# Tuning a nanobody against a Cro/Cl family transcriptional regulator

The target was a Cro/Cl family transcriptional regulator from Enterobacteriaceae.

Target sequence, possibly one domain of the protein: MSDFPSILREVGLEVVAKATSRTVRQIYKWEKKKTLPRSDFTGETFLAKAIAEASNGRFTEKQILDAAINGRRSTSQEA

Starting nanobody, numbered sequentially along the chain: QVQLQESGGGLVQAGGSLRLSCAASGYTVSDLNMGWYRQAPGKEREFVAAILILDITDYADSVKGRFTISRDNAKNTVYLQMNSLKPEDTAVYYCAAVEYGLRSLRYWGQGTQVTVSS

Modelled complex:
Amino acid sequence: MSDFPSILREVGLEVVAKATSRTVRQIYKWEKKKTLPRSDFTGETFLAKAIAEASNGRFTEKQILDAAINGRRSTSQEA
Amino acid sequence: QVQLQESGGGLVQAGGSLRLSCAASGYTVSDLNMGWYRQAPGKEREFVAAILILDITDYADSVKGRFTISRDNAKNTVYLQMNSLKPEDTAVYYCAAVEYGLRSLRYWGQGTQVTVSS
Repeated sequence: MSDFPSILREVGLEVVAKATSRTVRQIYKWEKKKTLPRSDFTGETFLAKAIAEASNGRFTEKQILDAAINGRRSTSQEA
Repeated sequence: QVQLQESGGGLVQAGGSLRLSCAASGYTVSDLNMGWYRQAPGKEREFVAAILILDITDYADSVKGRFTISRDNAKNTVYLQMNSLKPEDTAVYYCAAVEYGLRSLRYWGQGTQVTVSS
């Protein structure tokens, strides 16, 4: 099972940045946090969809969201 | 289709408390990513709190420590407990829900007014 940082590296950090209209520095932040911004889970942004499309079918939007929410669970001890 | 009904708004003195409720129908709240948003006149709608699947919660910095989001699956309802209210919290509060795995914020409630007097 791929974790979220591994998905980002498999797609490519620059590819993800371009697909999501973000800087590579912002993608590094997602990688370090092991998750997407909350806005993607609440439907305010569509970052997982953009990453899935850029992956050329390697990952679905659901697979990316599942990995990202599990990353929040693994780091949620701060809440 | 998810239908959302907010309640619990009103007028309260600064330092007071309110609990907002968002009753959902047409879908099970445990399968929804749900959140509260607020909009003051002349301002953009802003995020307040969310409860995601797996009961993961998140809060805007301006409300951390004062507001608590929770979910009651038996009543298919999400709550926002608001303590230590400030005049700056005055806004229309909206409940919103997104089905887990869907890409859009598809369902909004009608909003409930919260007014905090100084």

All structures, and every verdict on whether a mutation helped, hurt or made no difference, were computed rather than measured.

## 1. V98Q

The first variant carried V98Q in the nanobody's CDR3 loop and was predicted to impair binding. V98 had rested against the target's T42, and with glutamine there, the nanobody could not be placed with confidence. A longer, polar side chain may have been a poor match for a spot that suited compact valine. The starting design remained the current lead.

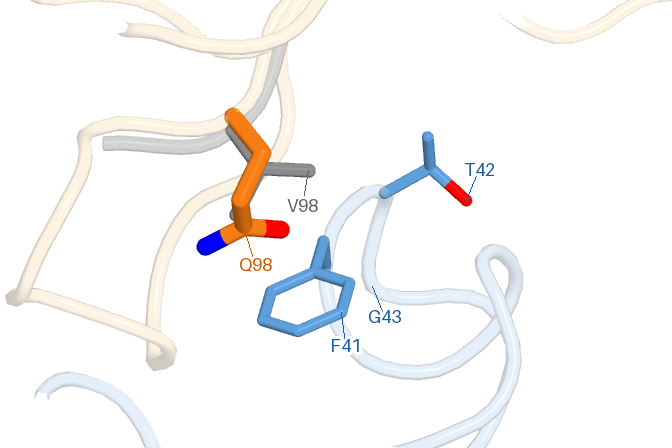
V98Q near target F41, T42 and G43, with the old side chain in gray, the new one in orange and target residues in blue. Throughout, dashed lines are the polar contacts of just the one model drawn; the text counts only contacts that most of the models share.

## 2. V98I and S104V

Pairing V98I with S104V, both in CDR3, was also predicted to impair binding. The original residues had touched target T42 and F46, respectively, but the variant had no reliable pose and was dropped. Like glutamine, isoleucine is larger than valine, so space at position 98 may have been limited, although S104V could also have been responsible.

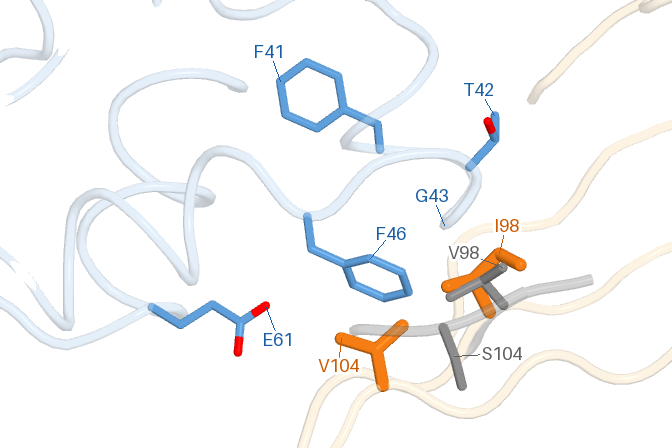
V98I and S104V with target F41, T42, G43, F46 and E61.

## 3. L102N and L105T

Two CDR3 leucines became polar residues in L102N and L105T, a combination predicted to improve binding. L102 had only grazed target E61, while L105 and both replacements made no consistent contact. The visible gain came next door, where the nanobody's R106 formed a salt bridge with target E44. The mutations may have acted indirectly by letting the loop settle differently. Both were carried into the current lead.

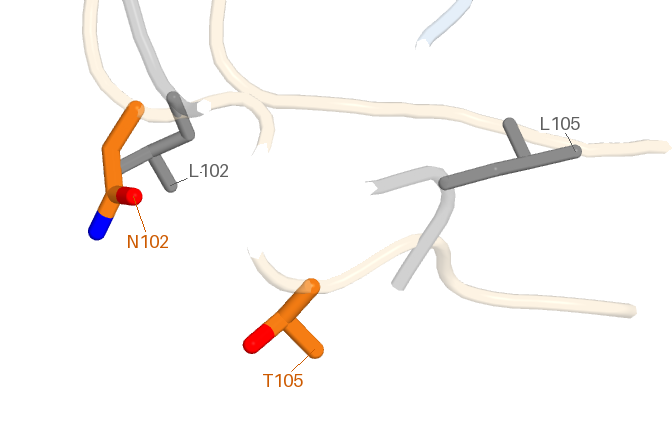
L102N and L105T, with the old binder overlaid on the new pose and no target residue near enough to be drawn.

## 4. D58W and R103I

A variant with D58W in CDR2 and R103I in CDR3 was predicted to impair binding severely and was discarded. In the current lead, D58 lay against target R38. The nanobody's R103 formed salt bridges with target D40 and E61, hydrogen-bonded to the backbone of D40 and T45, and touched F41, F46 and L65. Isoleucine can supply neither the charge nor those hydrogen bonds, which may explain why no dependable pose emerged, though the bulky tryptophan could have contributed.

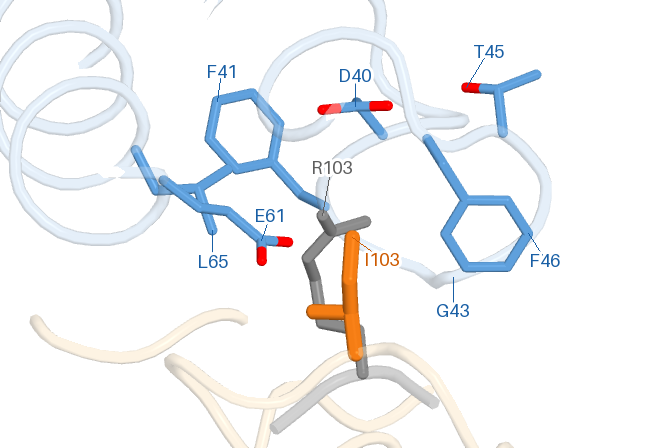
R103I among target D40, F41, T45, F46, E61 and L65.

## 5. N33W and A50E

Together, N33W in CDR1 and A50E in CDR2 were predicted to impair binding greatly. N33 had nestled against target F41 and hydrogen-bonded to its backbone, while A50 had touched target R38. Glutamate beside an arginine might look attractive, but both mutations added bulk where small residues already reached the target. Crowding was thus a plausible reason for the lack of a convincing pose. Neither mutation was kept.

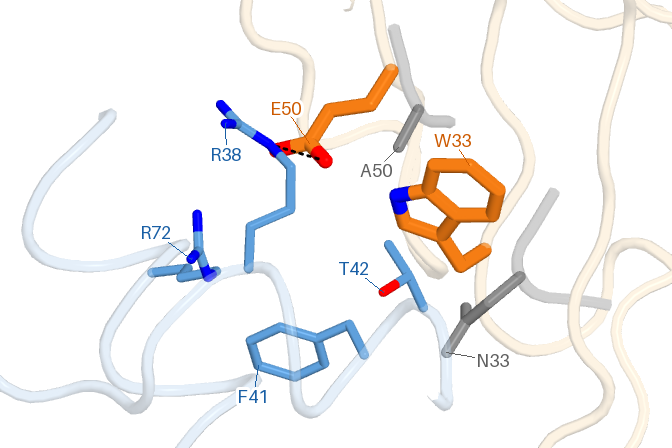
N33W and A50E with target R38, F41, T42 and R72.

## 6. L54F and R106D

Next came L54F in CDR2 with R106D in CDR3, which was predicted to impair binding sharply. L54 had only brushed target N70, whereas phenylalanine reached I69 and R73, and the nanobody's Y100 gained contact with target D66 and I69. Aspartate at 106, however, lost the salt bridge to target E44 and had no stable partner. Reversing the charge near that acidic residue probably outweighed the extra packing. The current lead stood.

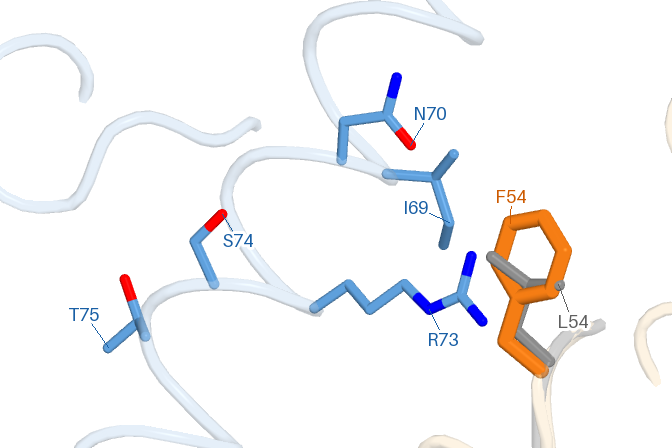
L54F beside target I69, N70 and R73.

## 7. L54T and S104N

Combining L54T in CDR2 with S104N in CDR3 was likewise predicted to impair binding by a wide margin. L54 had been at the fringe of target N70, and S104 at the fringe of target F46. Such faint contacts did not explain so large a setback, and the variant gave no trustworthy pose to inspect. It was set aside.

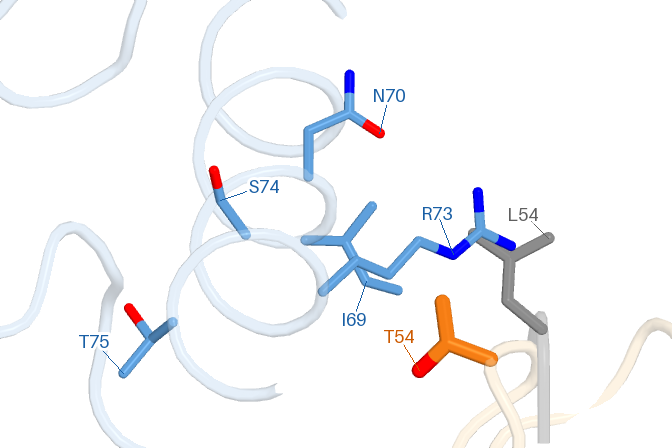
L54T beside target I69, N70 and R73.

## 8. G101L

On its own, G101L in CDR3 was predicted to improve binding. Glycine had made no lasting contact, but leucine reached the target's K62. Lysine has a long hydrocarbon stem beneath its charged tip, which could offer leucine a nonpolar surface, and replacing glycine may also have steadied the loop. G101L joined L102N and L105T in the current lead.

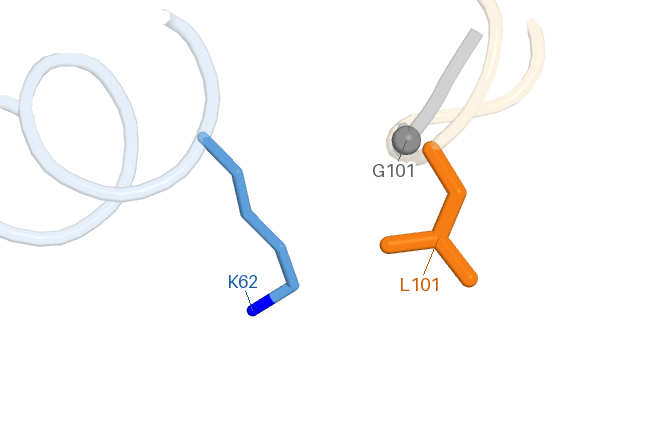
G101L next to target K62.

## 9. Y100G and L101E

The neighboring CDR3 mutations Y100G and L101E were predicted to impair binding heavily. Y100 had leaned on target L65 and hydrogen-bonded to D66 and to the backbone of both residues, whereas glycine scarcely reached L65. The nanobody's R106 also lost its packing against target E44. Although E101 kept the contact with target K62 and added a salt bridge, this apparently could not make up for the missing tyrosine. Both mutations were left behind.

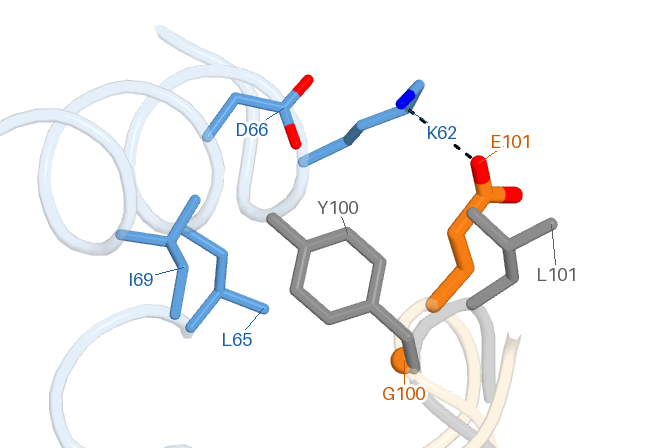
Y100G and L101E with target K62, L65, D66 and I69.

## 10. V29I and I56L

Two conservative swaps, V29I in CDR1 and I56L in CDR2, were predicted to improve binding. Position 29 had no regular contact before or after, and L56 met the same target residues as I56 had: I69, R72 and R73. Elsewhere, the nanobody's Y100 gained packing against target I69. A subtle change in fit seemed likely, but neither mutation could be credited alone. Both entered the current lead.

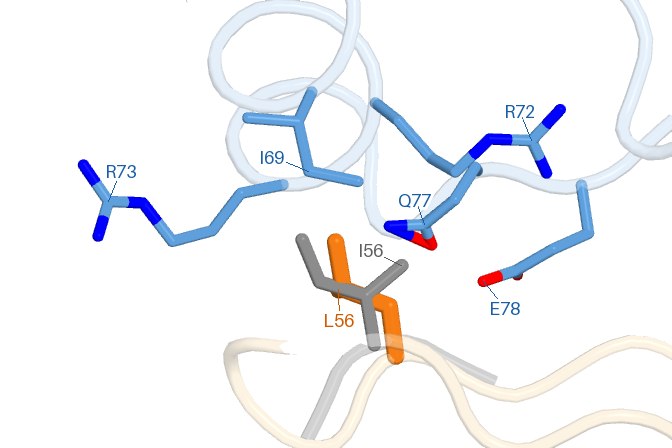
I56L with target I69, R72 and R73.

## 11. Y100N

The single CDR3 mutation Y100N was predicted to impair binding severely and was not adopted. Tyrosine had spanned target L65 and I69 while hydrogen-bonding to D66 and the backbone of L65 and D66. Asparagine retained only a glancing contact with L65. It can form hydrogen bonds too, but it probably lacked the reach and broad ring needed to engage this helix.

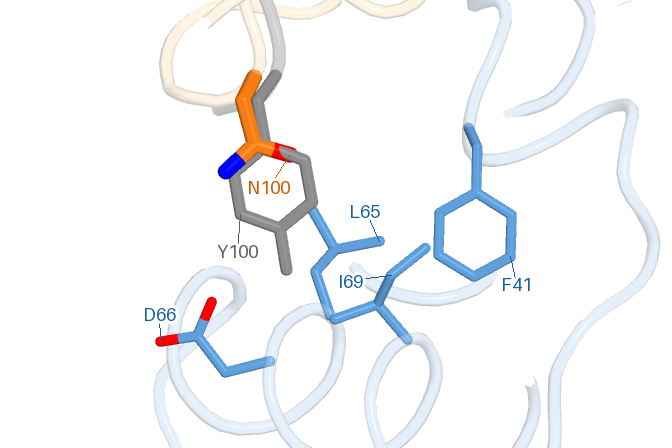
Y100N with target F41, L65, D66 and I69.

## 12. L54H and Y100I

With L54H in CDR2 and Y100I in CDR3, binding was again predicted to be greatly impaired. Histidine preserved leucine's contacts with target I69 and R73. Isoleucine at 100, by contrast, lost tyrosine's hydrogen bonds and only skimmed target L65. The resemblance to the glycine and asparagine variants pointed to Y100I, suggesting that hydrophobicity alone could not replace tyrosine. The current lead was unchanged.

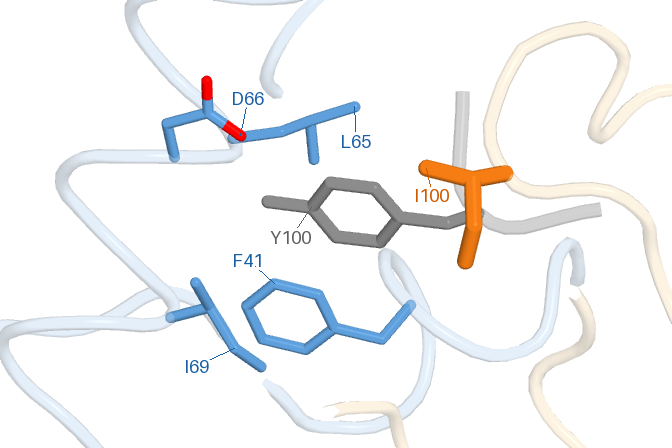
Y100I with target F41, L65, D66 and I69.

## 13. L56I and S104P

The CDR2 reversion L56I, paired with S104P in CDR3, was predicted to impair binding strongly and was rejected. Position 56 still touched target I69, R72 and R73, while proline lost serine's faint contact with target F46. The effects spread further: the nanobody's L54 and Y100 came away from target I69, and its R103 from target F41. Proline restricts the backbone and may have distorted CDR3, though the reversion could have shared the blame.

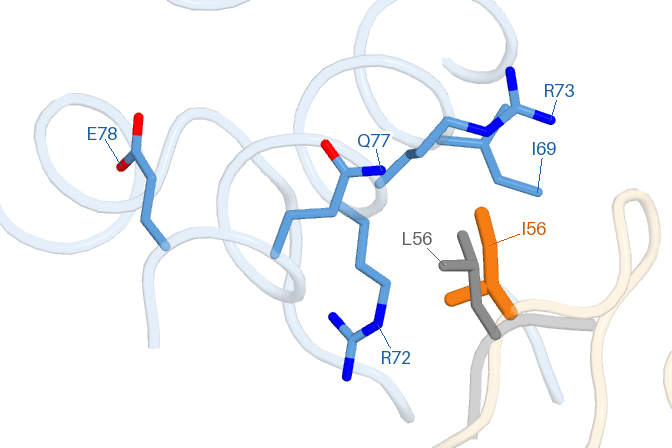
L56I with target I69, R72 and R73.

## 14. L52A and R103G

L52A in CDR2 plus R103G in CDR3 was predicted to impair binding drastically. L52 had bridged target F41 and I69, a span alanine is probably too short to cover. Glycine removed the side chain that had paired with target D40 and E61 and lain against F41, F46 and L65. Either loss could have explained why the complex was no longer modelled with confidence. The current lead stayed in place.

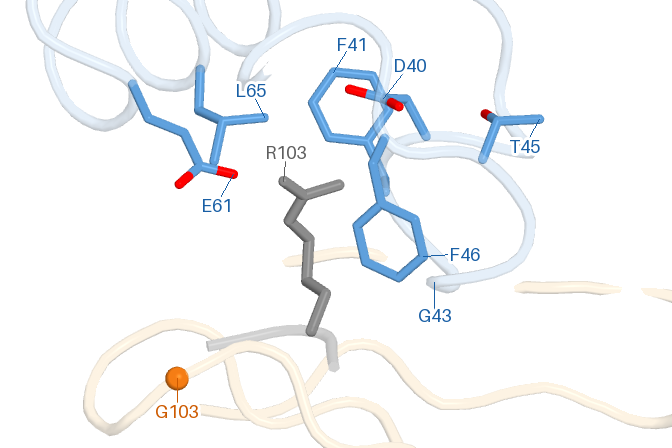
R103G, with the variant overlaid on the earlier design's pose, near target D40, F41, F46 and E61.

## 15. L54F and R103K

When L54F in CDR2 was combined with R103K in CDR3, binding was predicted to stay about the same, so the current lead was retained. Phenylalanine kept leucine's contacts with target I69 and R73. Lysine preserved the salt bridge to target D40, the backbone hydrogen bonds to D40 and T45 and the contact with F46, but gave up E61, F41 and L65. The nanobody's D58 also lost a salt bridge to target R72, and its Y100 lost hold of target L65.

A positive charge reaching target D40 may therefore have been the key feature at position 103. The result also hinted that R106D was the costly mutation in variant 6, although L54F was never tested alone.

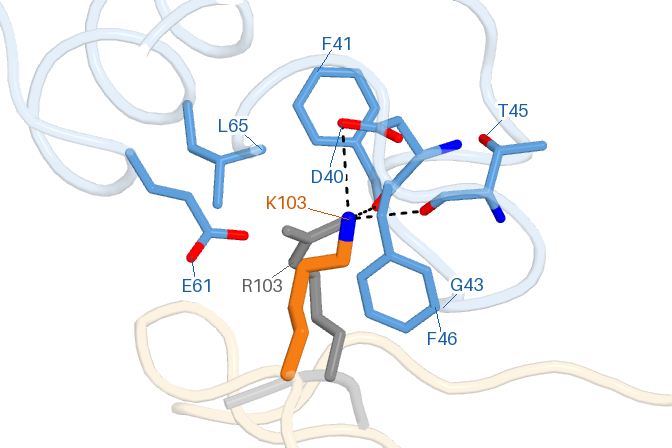
R103K among target D40, F41, T45, F46, E61 and L65.

## 16. L54T

Tested by itself, L54T in CDR2 was predicted to impair binding and was not kept. Leucine had touched both I69 and R73 on the target, but threonine reached only I69. Its nanobody neighbors I53 and L56 also lost contact with target I69. The shorter, more polar side chain seemed to loosen this whole stretch of the loop.

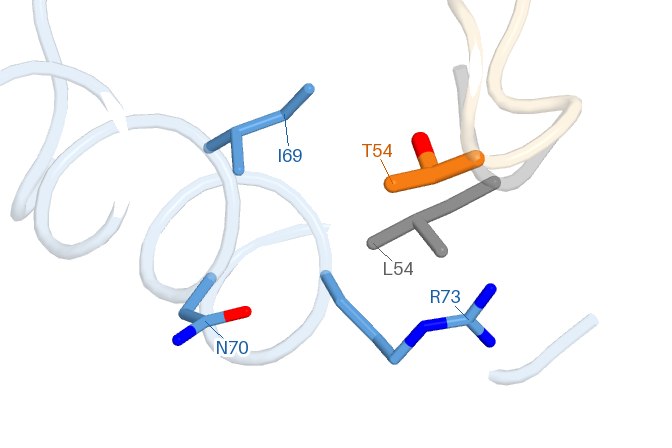
L54T with target I69, N70 and R73.

## 17. I53T and R103F

I53T in CDR2 together with R103F in CDR3 was predicted to impair binding severely. I53 had sat against target I69, and threonine offered less nonpolar surface. Phenylalanine might have suited the target's F41 and F46, but it could not reproduce arginine's salt bridges or hydrogen bonds. No reliable pose was found, as with the other variants that removed this charge, and the current lead held.

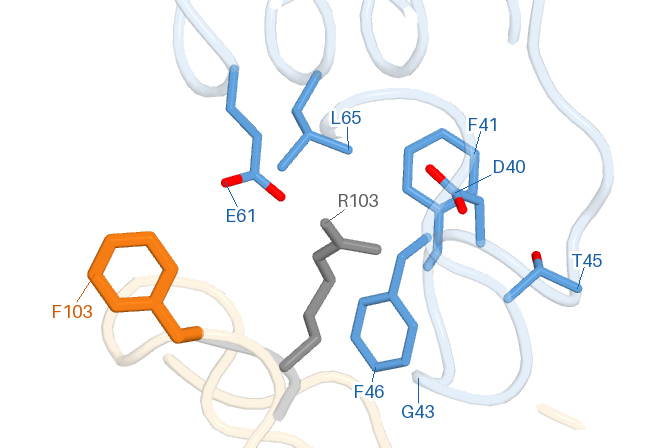
R103F, with the variant overlaid on the earlier design's pose, near target D40, F41, F46 and E61.

## What the predictions favored

The best design was variant 10, carrying V29I, I56L, G101L, L102N and L105T. Its interface was modelled with confidence, and together these mutations were predicted to improve binding greatly over the start.

Final sequence: QVQLQESGGGLVQAGGSLRLSCAASGYTISDLNMGWYRQAPGKEREFVAAILILDLTDYADSVKGRFTISRDNAKNTVYLQMNSLKPEDTAVYYCAAVEYLNRSTRYWGQGTQVTVSS

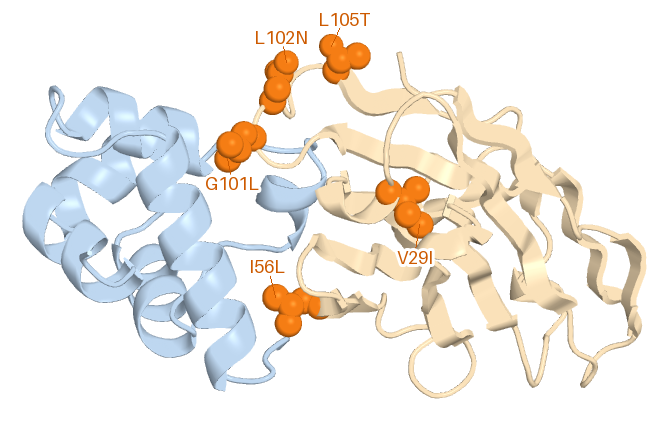
The whole final complex, with the target in pale blue, the binder in pale orange and side chains that differ from the start as orange spheres.

In CDR3, the predictions favored tyrosine at 100 against target L65, D66 and I69, and leucine at 101 against target K62. They also favored long, positive side chains facing the target's acidic residues: arginine or possibly lysine at 103 for D40, and arginine at 106 for E44. Those charges were only ever changed alongside other mutations, so their roles remained inferred. The polar pair N102 and T105 was preferred to leucines, despite making no steady contact.

In CDR2, the models favored hydrophobic residues at 52, 53, 54 and 56 around target I69, with D58 near target R38 and R72. Compact N33, A50 and V98 met target F41, R38 and T42, respectively. From the framework, Y37 hydrogen-bonded to target E44 and F47 lay against target R38.

The clearest things to avoid were replacing the nanobody's Y100, shortening L54 to threonine and putting glutamine at 98. Paired mutations also argued against removing the positive charge at 103 or 106, adding bulk at 33 and 50, and placing proline at 104.